# Editing a minibinder against the UPF0301 protein CFH42_00158

The target is CFH42_00158, a UPF0301 family protein from an unclassified alphaproteobacterium.

Target sequence: MYNEKNHSYLDGQLLIATPSMTDPRFEKAVILVCVHNAEGAMGIIINKLFADIDFKKLISELNITSTEHTGKLDIHFGGPVEIGYGFVLHSKETIFEGSLPINDQISLNTSIDMIRMLATGNGPENALLALGYAGWGAGQLEEELIQNSWLHAPYDKTLVFCADIKDKWHAALSSIGVELSTLSDSIGRA

The site lies mostly on the target's strands, including Val35, Met42, Tyr85, Phe87 and Leu100, with loops contributing Asp11, Glu39, Glu82 and Tyr133. A 64-residue minibinder meets it with four strands of its own.

Starting binder: DRVEAMVIEAFPGGVEGYVVDLTREELEELLRELRRKVERDVERVLVIIRDEDGNLDLKVFERR

Here is the predicted structure of the unmutated complex.
């Protein structure tokens, strides 16, 4: 008996935390889902920054020589798992060795060479540096979706790479027809 | 048939990661090795696997 079971796995899509989200680490989070299957999920928060880490300190700890124009790259809080380990999300218009394609539009890289290229202005034009990741065990993301802790939205390159951090949550909601004022008015129904 | 695998190994001294291109047979051998490492000196392994069709798979090994 084969049944797709409506496997609505969310690889390459966005998760949008709703007001029902009770974990403060994910309050108003927008997450790019890198992989989602029956064994669990992994994703990167794209709209939260580390307050106490700057790129200059990071590349110094890695013994990377930077150029004058590269000292101000934002470092995202990608999630609570392996919080000191770096990932770069980047668009596939740029092909880099050591990147793993997530879908036909984005790739994930974890090499120091990518960090080095970002430090010298030679990295991809569309890139997002994150430390740590969000993880879900088997069935966990599906349960959180059923409990309305998350909405999901299609990938949007401009939202992921170009929108201001403070605007990403609202932009993601708008992309699926949800307005912030409507959420405030319907908080108990969301 | 070939796959790409991104492997993230977390151990007490740090975290290391790499991407490799493997056959299915080589992948199965790698996964067995990583499971053994978690029994000894690695605390967590995350593996993201992409096949030739672009389908993604996830394996997570953790030491209790």
């Amino acid at each position: 008996m084969y049944n797709e079971k409506n496997h609505s796995y969310l690889d390459g899509q966005l998760l949008i935390a709703t007001p029902s989200m009770t974990d403060p680490r994910f309050e108003k989070a927008v997450i790019l889902v890198c992989v989602h299957n029956a064994e669990g999920a992994m994703g990167i928060i794209i709209n939260k920054l580390f307050a106490d880490i700057d790129f200059k300190k990071l590349i110094s700890e890695l013994n990377i020589t930077s150029t004058e124009h590269t000292g101000k790259l934002d470092i995202h809080f990608g999630g609570p798992v392996e919080i000191g380990y770096g990932f770069v999300l980047h668009s596939k218009e740029t092909i880099f060795e050591g990147s793993l394609p997530i879908n036909d539009q984005i790739s994930l890289n974890t090499s120091i060479d990518m960090i080095r290229m970002l430090a010298t202005g030679n990295g991809p034009e569309n890139a997002l540096l994150a430390l740590g990741y969000a993880g879900w065990g088997a069935g966990q993301l599906e349960e959180e979706l059923i409990q309305n802790s998350w909405l999901h939205a299609p990938y949007d390159k401009t939202l992921v790479f170009c929108a201001d951090i403070k605007d990403k949550w609202h932009a993601a909601l708008s992309s699926i027809g949800v307005e912030l004022s409507t959420l405030s008015d319907s908080i108990g129904r969301a | 048939d070939r796959v790409e695998a991104m492997v993230i190994e977390a151990f007490p001294g740090g975290v290391e990661g790499y991407v490799v291109d493997l056959t299915r047979e080589e992948l199965e051998e790698l996964l067995r090795e990583l499971r053994r490492k978690v029994e000894r000196d690695v605390e967590r392994v995350l593996v993201i696997i992409r096949d030739e069709d672009g389908n993604l798979d996830l394996k997570v090994f953790e030491r209790r």

Every structure and binding effect here is computed, not measured. Each mutant is made from the best design so far, the baseline, and compared with it. Edited positions always belong to the binder.

## Glutamate in place of Gly17, tyrosine in place of Arg44, glutamate in place of Leu56

The predicted outcome of these edits is a greatly destabilized complex. In the baseline, Gly17's backbone hydrogen-bonds to target Tyr85, Arg44 forms a salt bridge with target Glu82, and Leu56 rests against target Asp11, Val35 and Ile102. The mutant has no reliable pose, and the edits' effects cannot be separated.

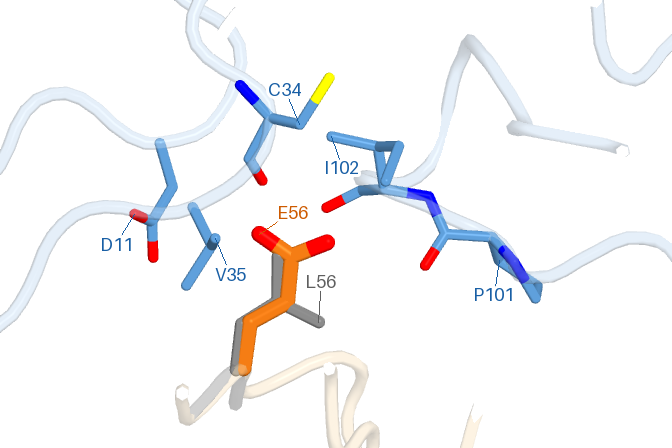
Glutamate at 56, overlaid on the earlier pose near target Asp11, Val35 and Ile102; close-ups show old side chains gray, new ones orange and target residues blue. In every panel, a dashed line is a polar contact in that particular model; the text follows the consensus of the predictions, so the two can differ.

## Tyrosine in place of Met6, methionine in place of Leu46, threonine in place of Asp57

This combination seems to diminish predicted affinity sharply. Met6 normally nestles among target Leu100, Leu108, Asn109 and Thr110, Leu46 meets target Met42 and Tyr133, and Asp57 hydrogen-bonds to target Asn37. The mutant's placement is uncertain, leaving the culprit unknown.

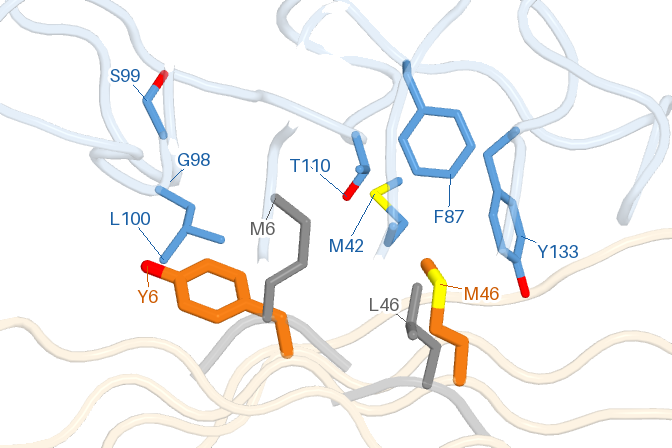
Tyrosine at 6 and methionine at 46, with target Met42, Leu100, Thr110 and Tyr133.

## Histidine in place of Leu58

The computed call on histidine: far worse. Leu58 lies against target Val35, Gly40 and Ala41, a small, largely nonpolar patch. A rigid polar ring probably suits it poorly, though no dependable pose emerges to confirm that.

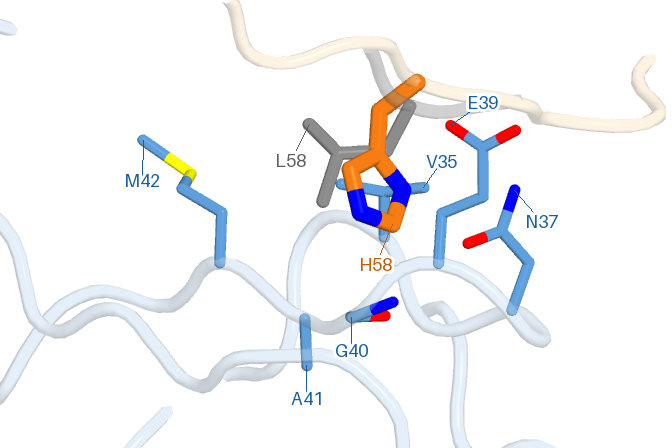
Histidine at 58, overlaid on the earlier pose near target Val35, Gly40 and Ala41.

## Lysine in place of Leu56

Given lysine, the mutant is expected to bind far less well than the baseline. Yet it keeps leucine's neighbors, adds a salt bridge to target Asp11, and gains hydrogen bonds involving target Asn37 and Ile102. These contacts don't explain the loss, although confining a long, charged side chain beside nonpolar groups may be costly.

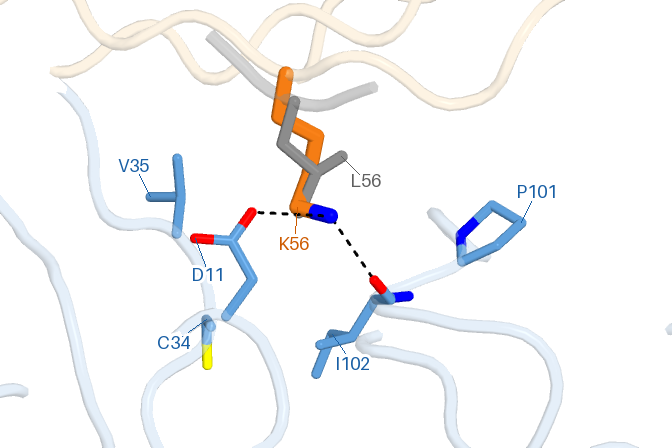
Lysine at 56, with target Asp11, Val35 and Ile102.

## Aspartate in place of Arg44, glutamine in place of Arg50, phenylalanine in place of Asp57

For this trio, the prediction is much reduced binding. It puts an acid where Arg44 paired with target Glu82, replaces the arginine that hydrogen-bonds to target Pro101's backbone, and removes the side chain facing target Asn37. No trustworthy pose shows which matters most.

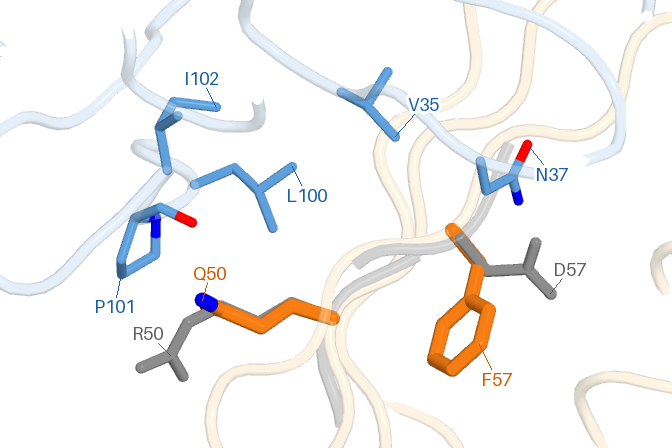
Glutamine at 50 and phenylalanine at 57, overlaid on the earlier pose near target Asn37, Leu100 and Pro101.

## Tyrosine in place of Ile48

With tyrosine here, the modelled complex is much less stable. Ile48 sits against target Val35 and Leu100, a natural match for a branched hydrocarbon. The larger, hydroxyl-tipped ring may not fit, but its position is unresolved.

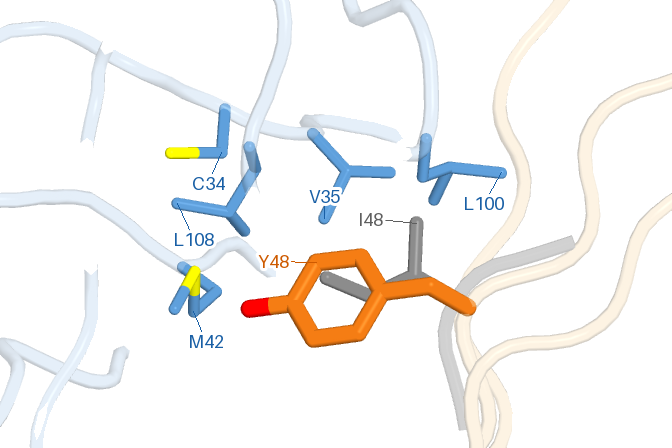
Tyrosine at 48, overlaid on the earlier pose near target Val35 and Leu100.

## Glutamate in place of Arg44

Glutamate seems to cut predicted affinity severely. Arg44 touches target Val81 and pairs with target Glu82, so reversing its charge plausibly turns attraction into repulsion. The pose is uncertain, but the result fits both earlier mutants that lost this arginine.

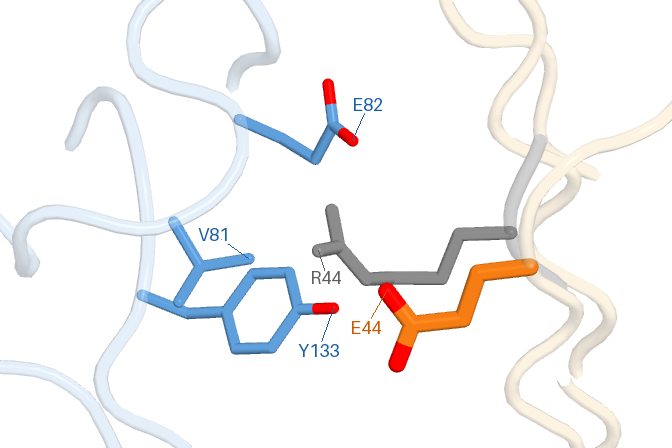
Glutamate at 44, with target Val81, Glu82 and Tyr133.

## Aspartate in place of Lys59

The computed call on aspartate: worse. Lys59 leans on target Glu39 and forms a salt bridge with it. Aspartate loses both interactions and puts negative charges close together, which likely explains the decline.

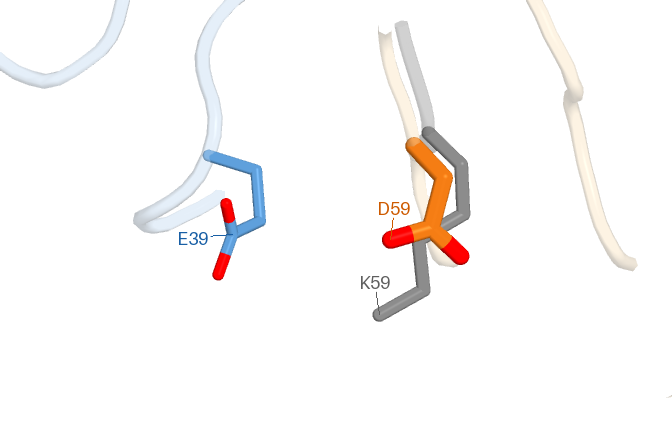
Aspartate at 59, with target Glu39.

## Valine in place of Ile8, arginine in place of Glu16, arginine in place of Leu56

Given these edits, binding is expected to fall far short of the baseline. Ile8 contacts target Tyr85, Phe87 and Thr110, while Glu16 only grazes that tyrosine. Arginine at 56 may share lysine's difficulty, but with several edits and no firm pose, that remains a guess.

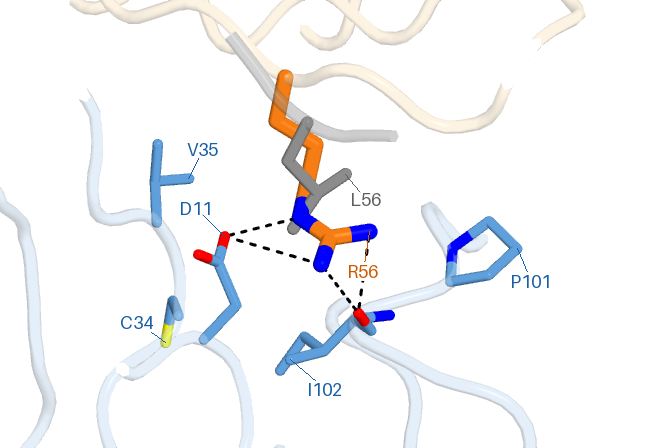
Arginine at 56, with target Asp11, Val35 and Ile102.

## Isoleucine in place of Val15, valine in place of Leu56, leucine in place of Asp57

The prediction for this set is much weaker binding. It enlarges the residue touching target Glu82 and Tyr85, shortens the one beside target Val35, and removes Asp57's polar group near target Asn37. The mutant cannot be placed reliably, so no single edit takes the blame.

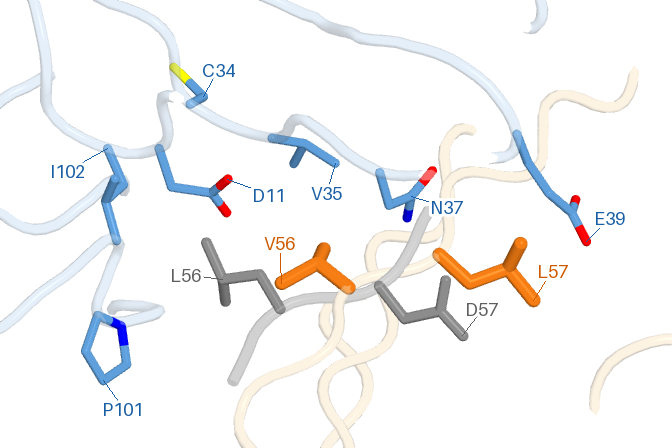
Valine at 56 and leucine at 57, with target Val35, Asn37 and Ile102.

## Leucine in place of Glu4

The predicted outcome of this edit is a more stable complex. Both side chains merely brush target Ser99, Leu100 and Pro101, so contacts don't explain the gain. Removing a charge beside a mostly nonpolar patch might help. This mutant becomes the baseline.

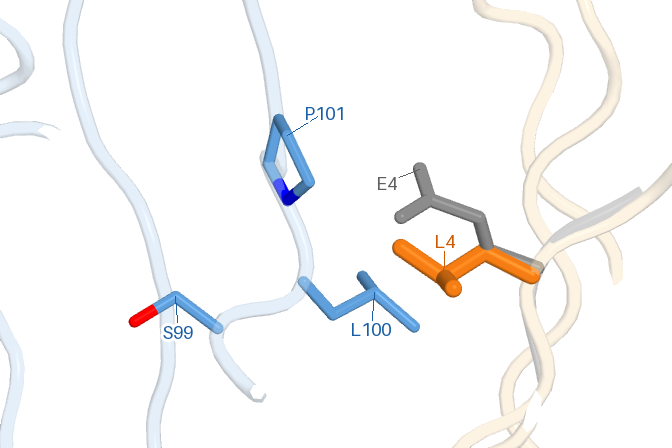
Leucine at 4, with target Ser99, Leu100 and Pro101.

## Alanine in place of Val15, alanine in place of Val42, methionine in place of Leu46

Together, these seem to enhance predicted affinity. Ala15 keeps touching target Tyr85 but lets go of target Glu82. Binder position 42 has no persistent target contact either way, and Met46 inherits leucine's partners, target Met42 and Tyr133.

Flexible methionine may settle well there, but it also appeared in an earlier mutant that fared badly, and no edit is isolated. All three join Leu4 in the new baseline.

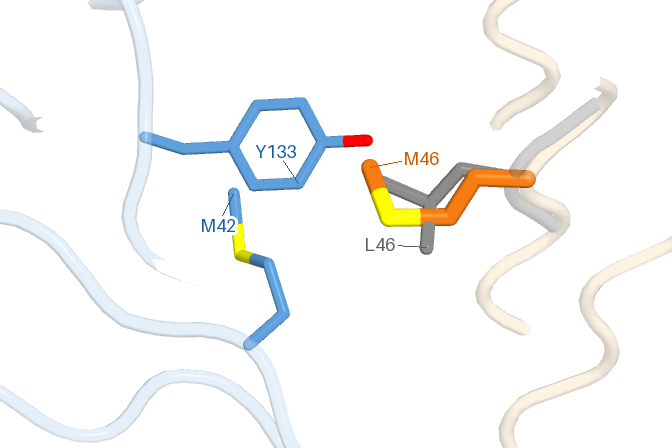
Methionine at 46, with target Met42 and Tyr133.

## Asparagine in place of Leu56

The computed call on asparagine: about the same. It keeps target Val35, loses target Ile102, and hydrogen-bonds to target Asp11 and Asn37. Binder Arg50 also gains a salt bridge to that aspartate. Polar bonds from a roughly leucine-sized residue may offset the lost packing. The baseline keeps leucine.

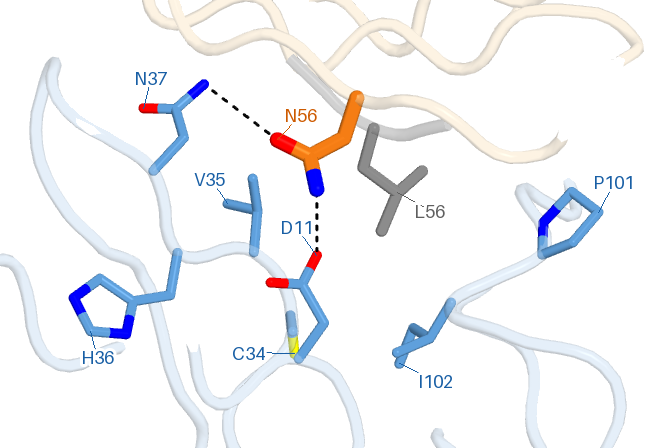
Asparagine at 56, with target Asp11, Val35, Asn37 and Ile102.

## Lysine in place of Ile8

With lysine, the mutant is expected to trail the baseline badly in binding. Ile8 lies against the rings of target Tyr85 and Phe87. Lysine gains hydrogen bonds with target Tyr85 and Thr110 but abandons the phenylalanine, and binder Gly17 loses its backbone bond to the tyrosine. A charge on this aromatic surface probably disturbs the fit.

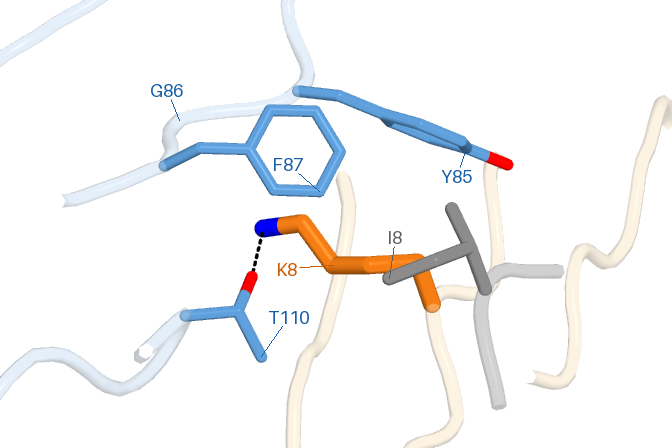
Lysine at 8, with target Tyr85, Phe87 and Thr110.

## Phenylalanine in place of Leu56

Phenylalanine is predicted to reduce binding greatly. It touches the same target residues as leucine, Asp11, Val35 and Ile102, so the contacts offer no explanation. The ring may be too bulky.

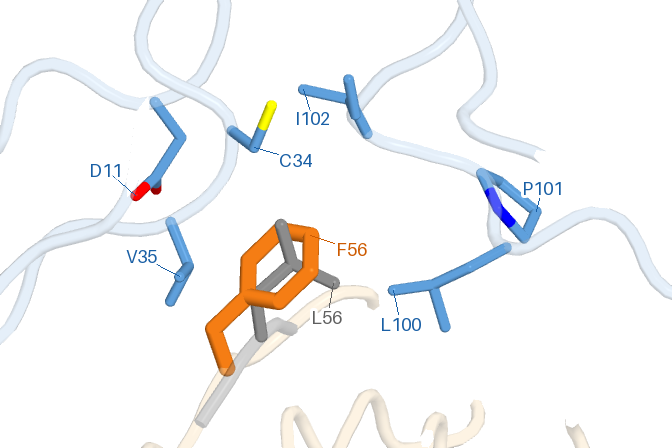
Phenylalanine at 56, with target Asp11, Val35 and Ile102.

## Arginine in place of Leu58

The modelled outcome of arginine is a strongly destabilized complex. It leaves target Val35 and Gly40, touches target Met42, and hydrogen-bonds to the backbones of target Ala41 and Trp136. Taken with histidine, this suggests that larger polar residues cannot replace leucine's packing here.

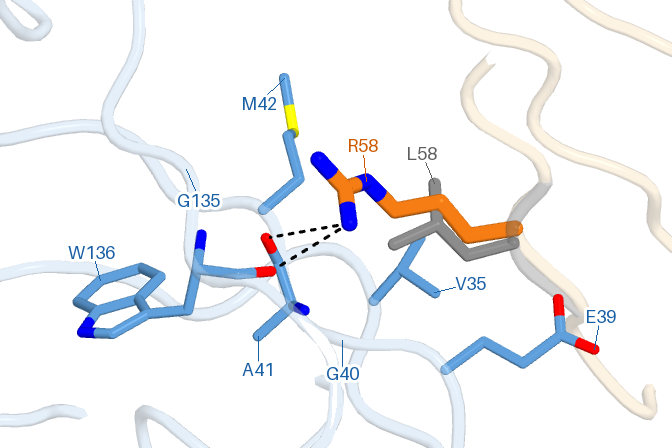
Arginine at 58, with target Val35, Ala41, Met42 and Trp136.

## Valine in place of Leu56

Valine seems to diminish predicted affinity. It still meets target Val35 and Ile102 but no longer reaches target Asp11. Leucine and asparagine both engage that aspartate, so valine may be too short. The baseline stands.

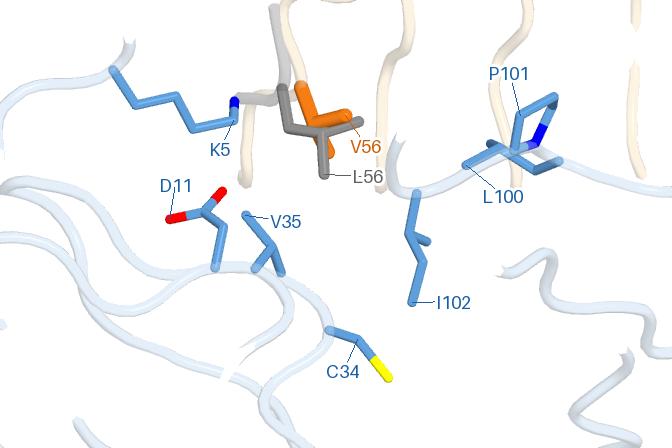
Valine at 56, with target Asp11, Val35 and Ile102.

## What this target wants from a binder

The best design carries Leu4, Ala15, Ala42 and Met46. It is predicted to bind far better than the start, with a confidently modelled interface.

Final binder: DRVLAMVIEAFPGGAEGYVVDLTREELEELLRELRRKVERDAERVMVIIRDEDGNLDLKVFERR

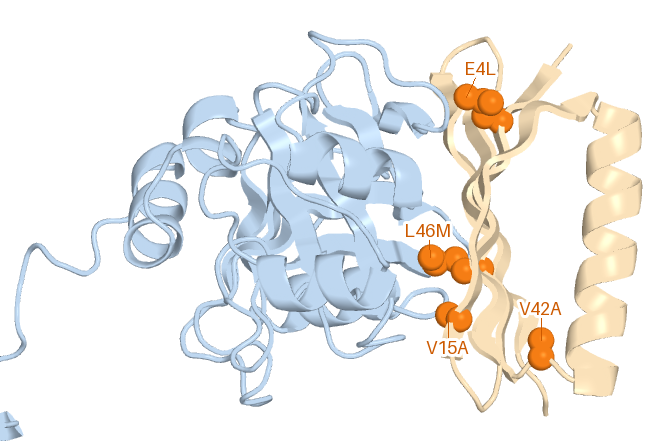
The final complex, target pale blue and binder pale orange, with side chains that differ from the start as orange spheres.

The predictions favor medium-sized nonpolar side chains on the binder's strands: Ile8 against target Tyr85 and Phe87, Ile48 against target Val35 and Leu100, and Leu58 against target Val35, Gly40 and Ala41. Position 56 appears to need a residue of about leucine's size, with asparagine doing about as well. Binder Arg44 and Lys59 supply positive charge opposite target Glu82 and Glu39, and peripheral position 4 favors leucine over glutamate.

Binder Met6, Gly17, Arg50 and Asp57 also contribute contacts, though none is tested alone. Ala15, Ala42 and Met46 are supported only as a group.

The predictions argue against acids at 44 or 59, rings at 48, 56 or 58, lysine at 8 or 56, arginine at 58 and valine at 56. At these closely packed positions, fit appears to matter more than extra hydrogen bonds or salt bridges.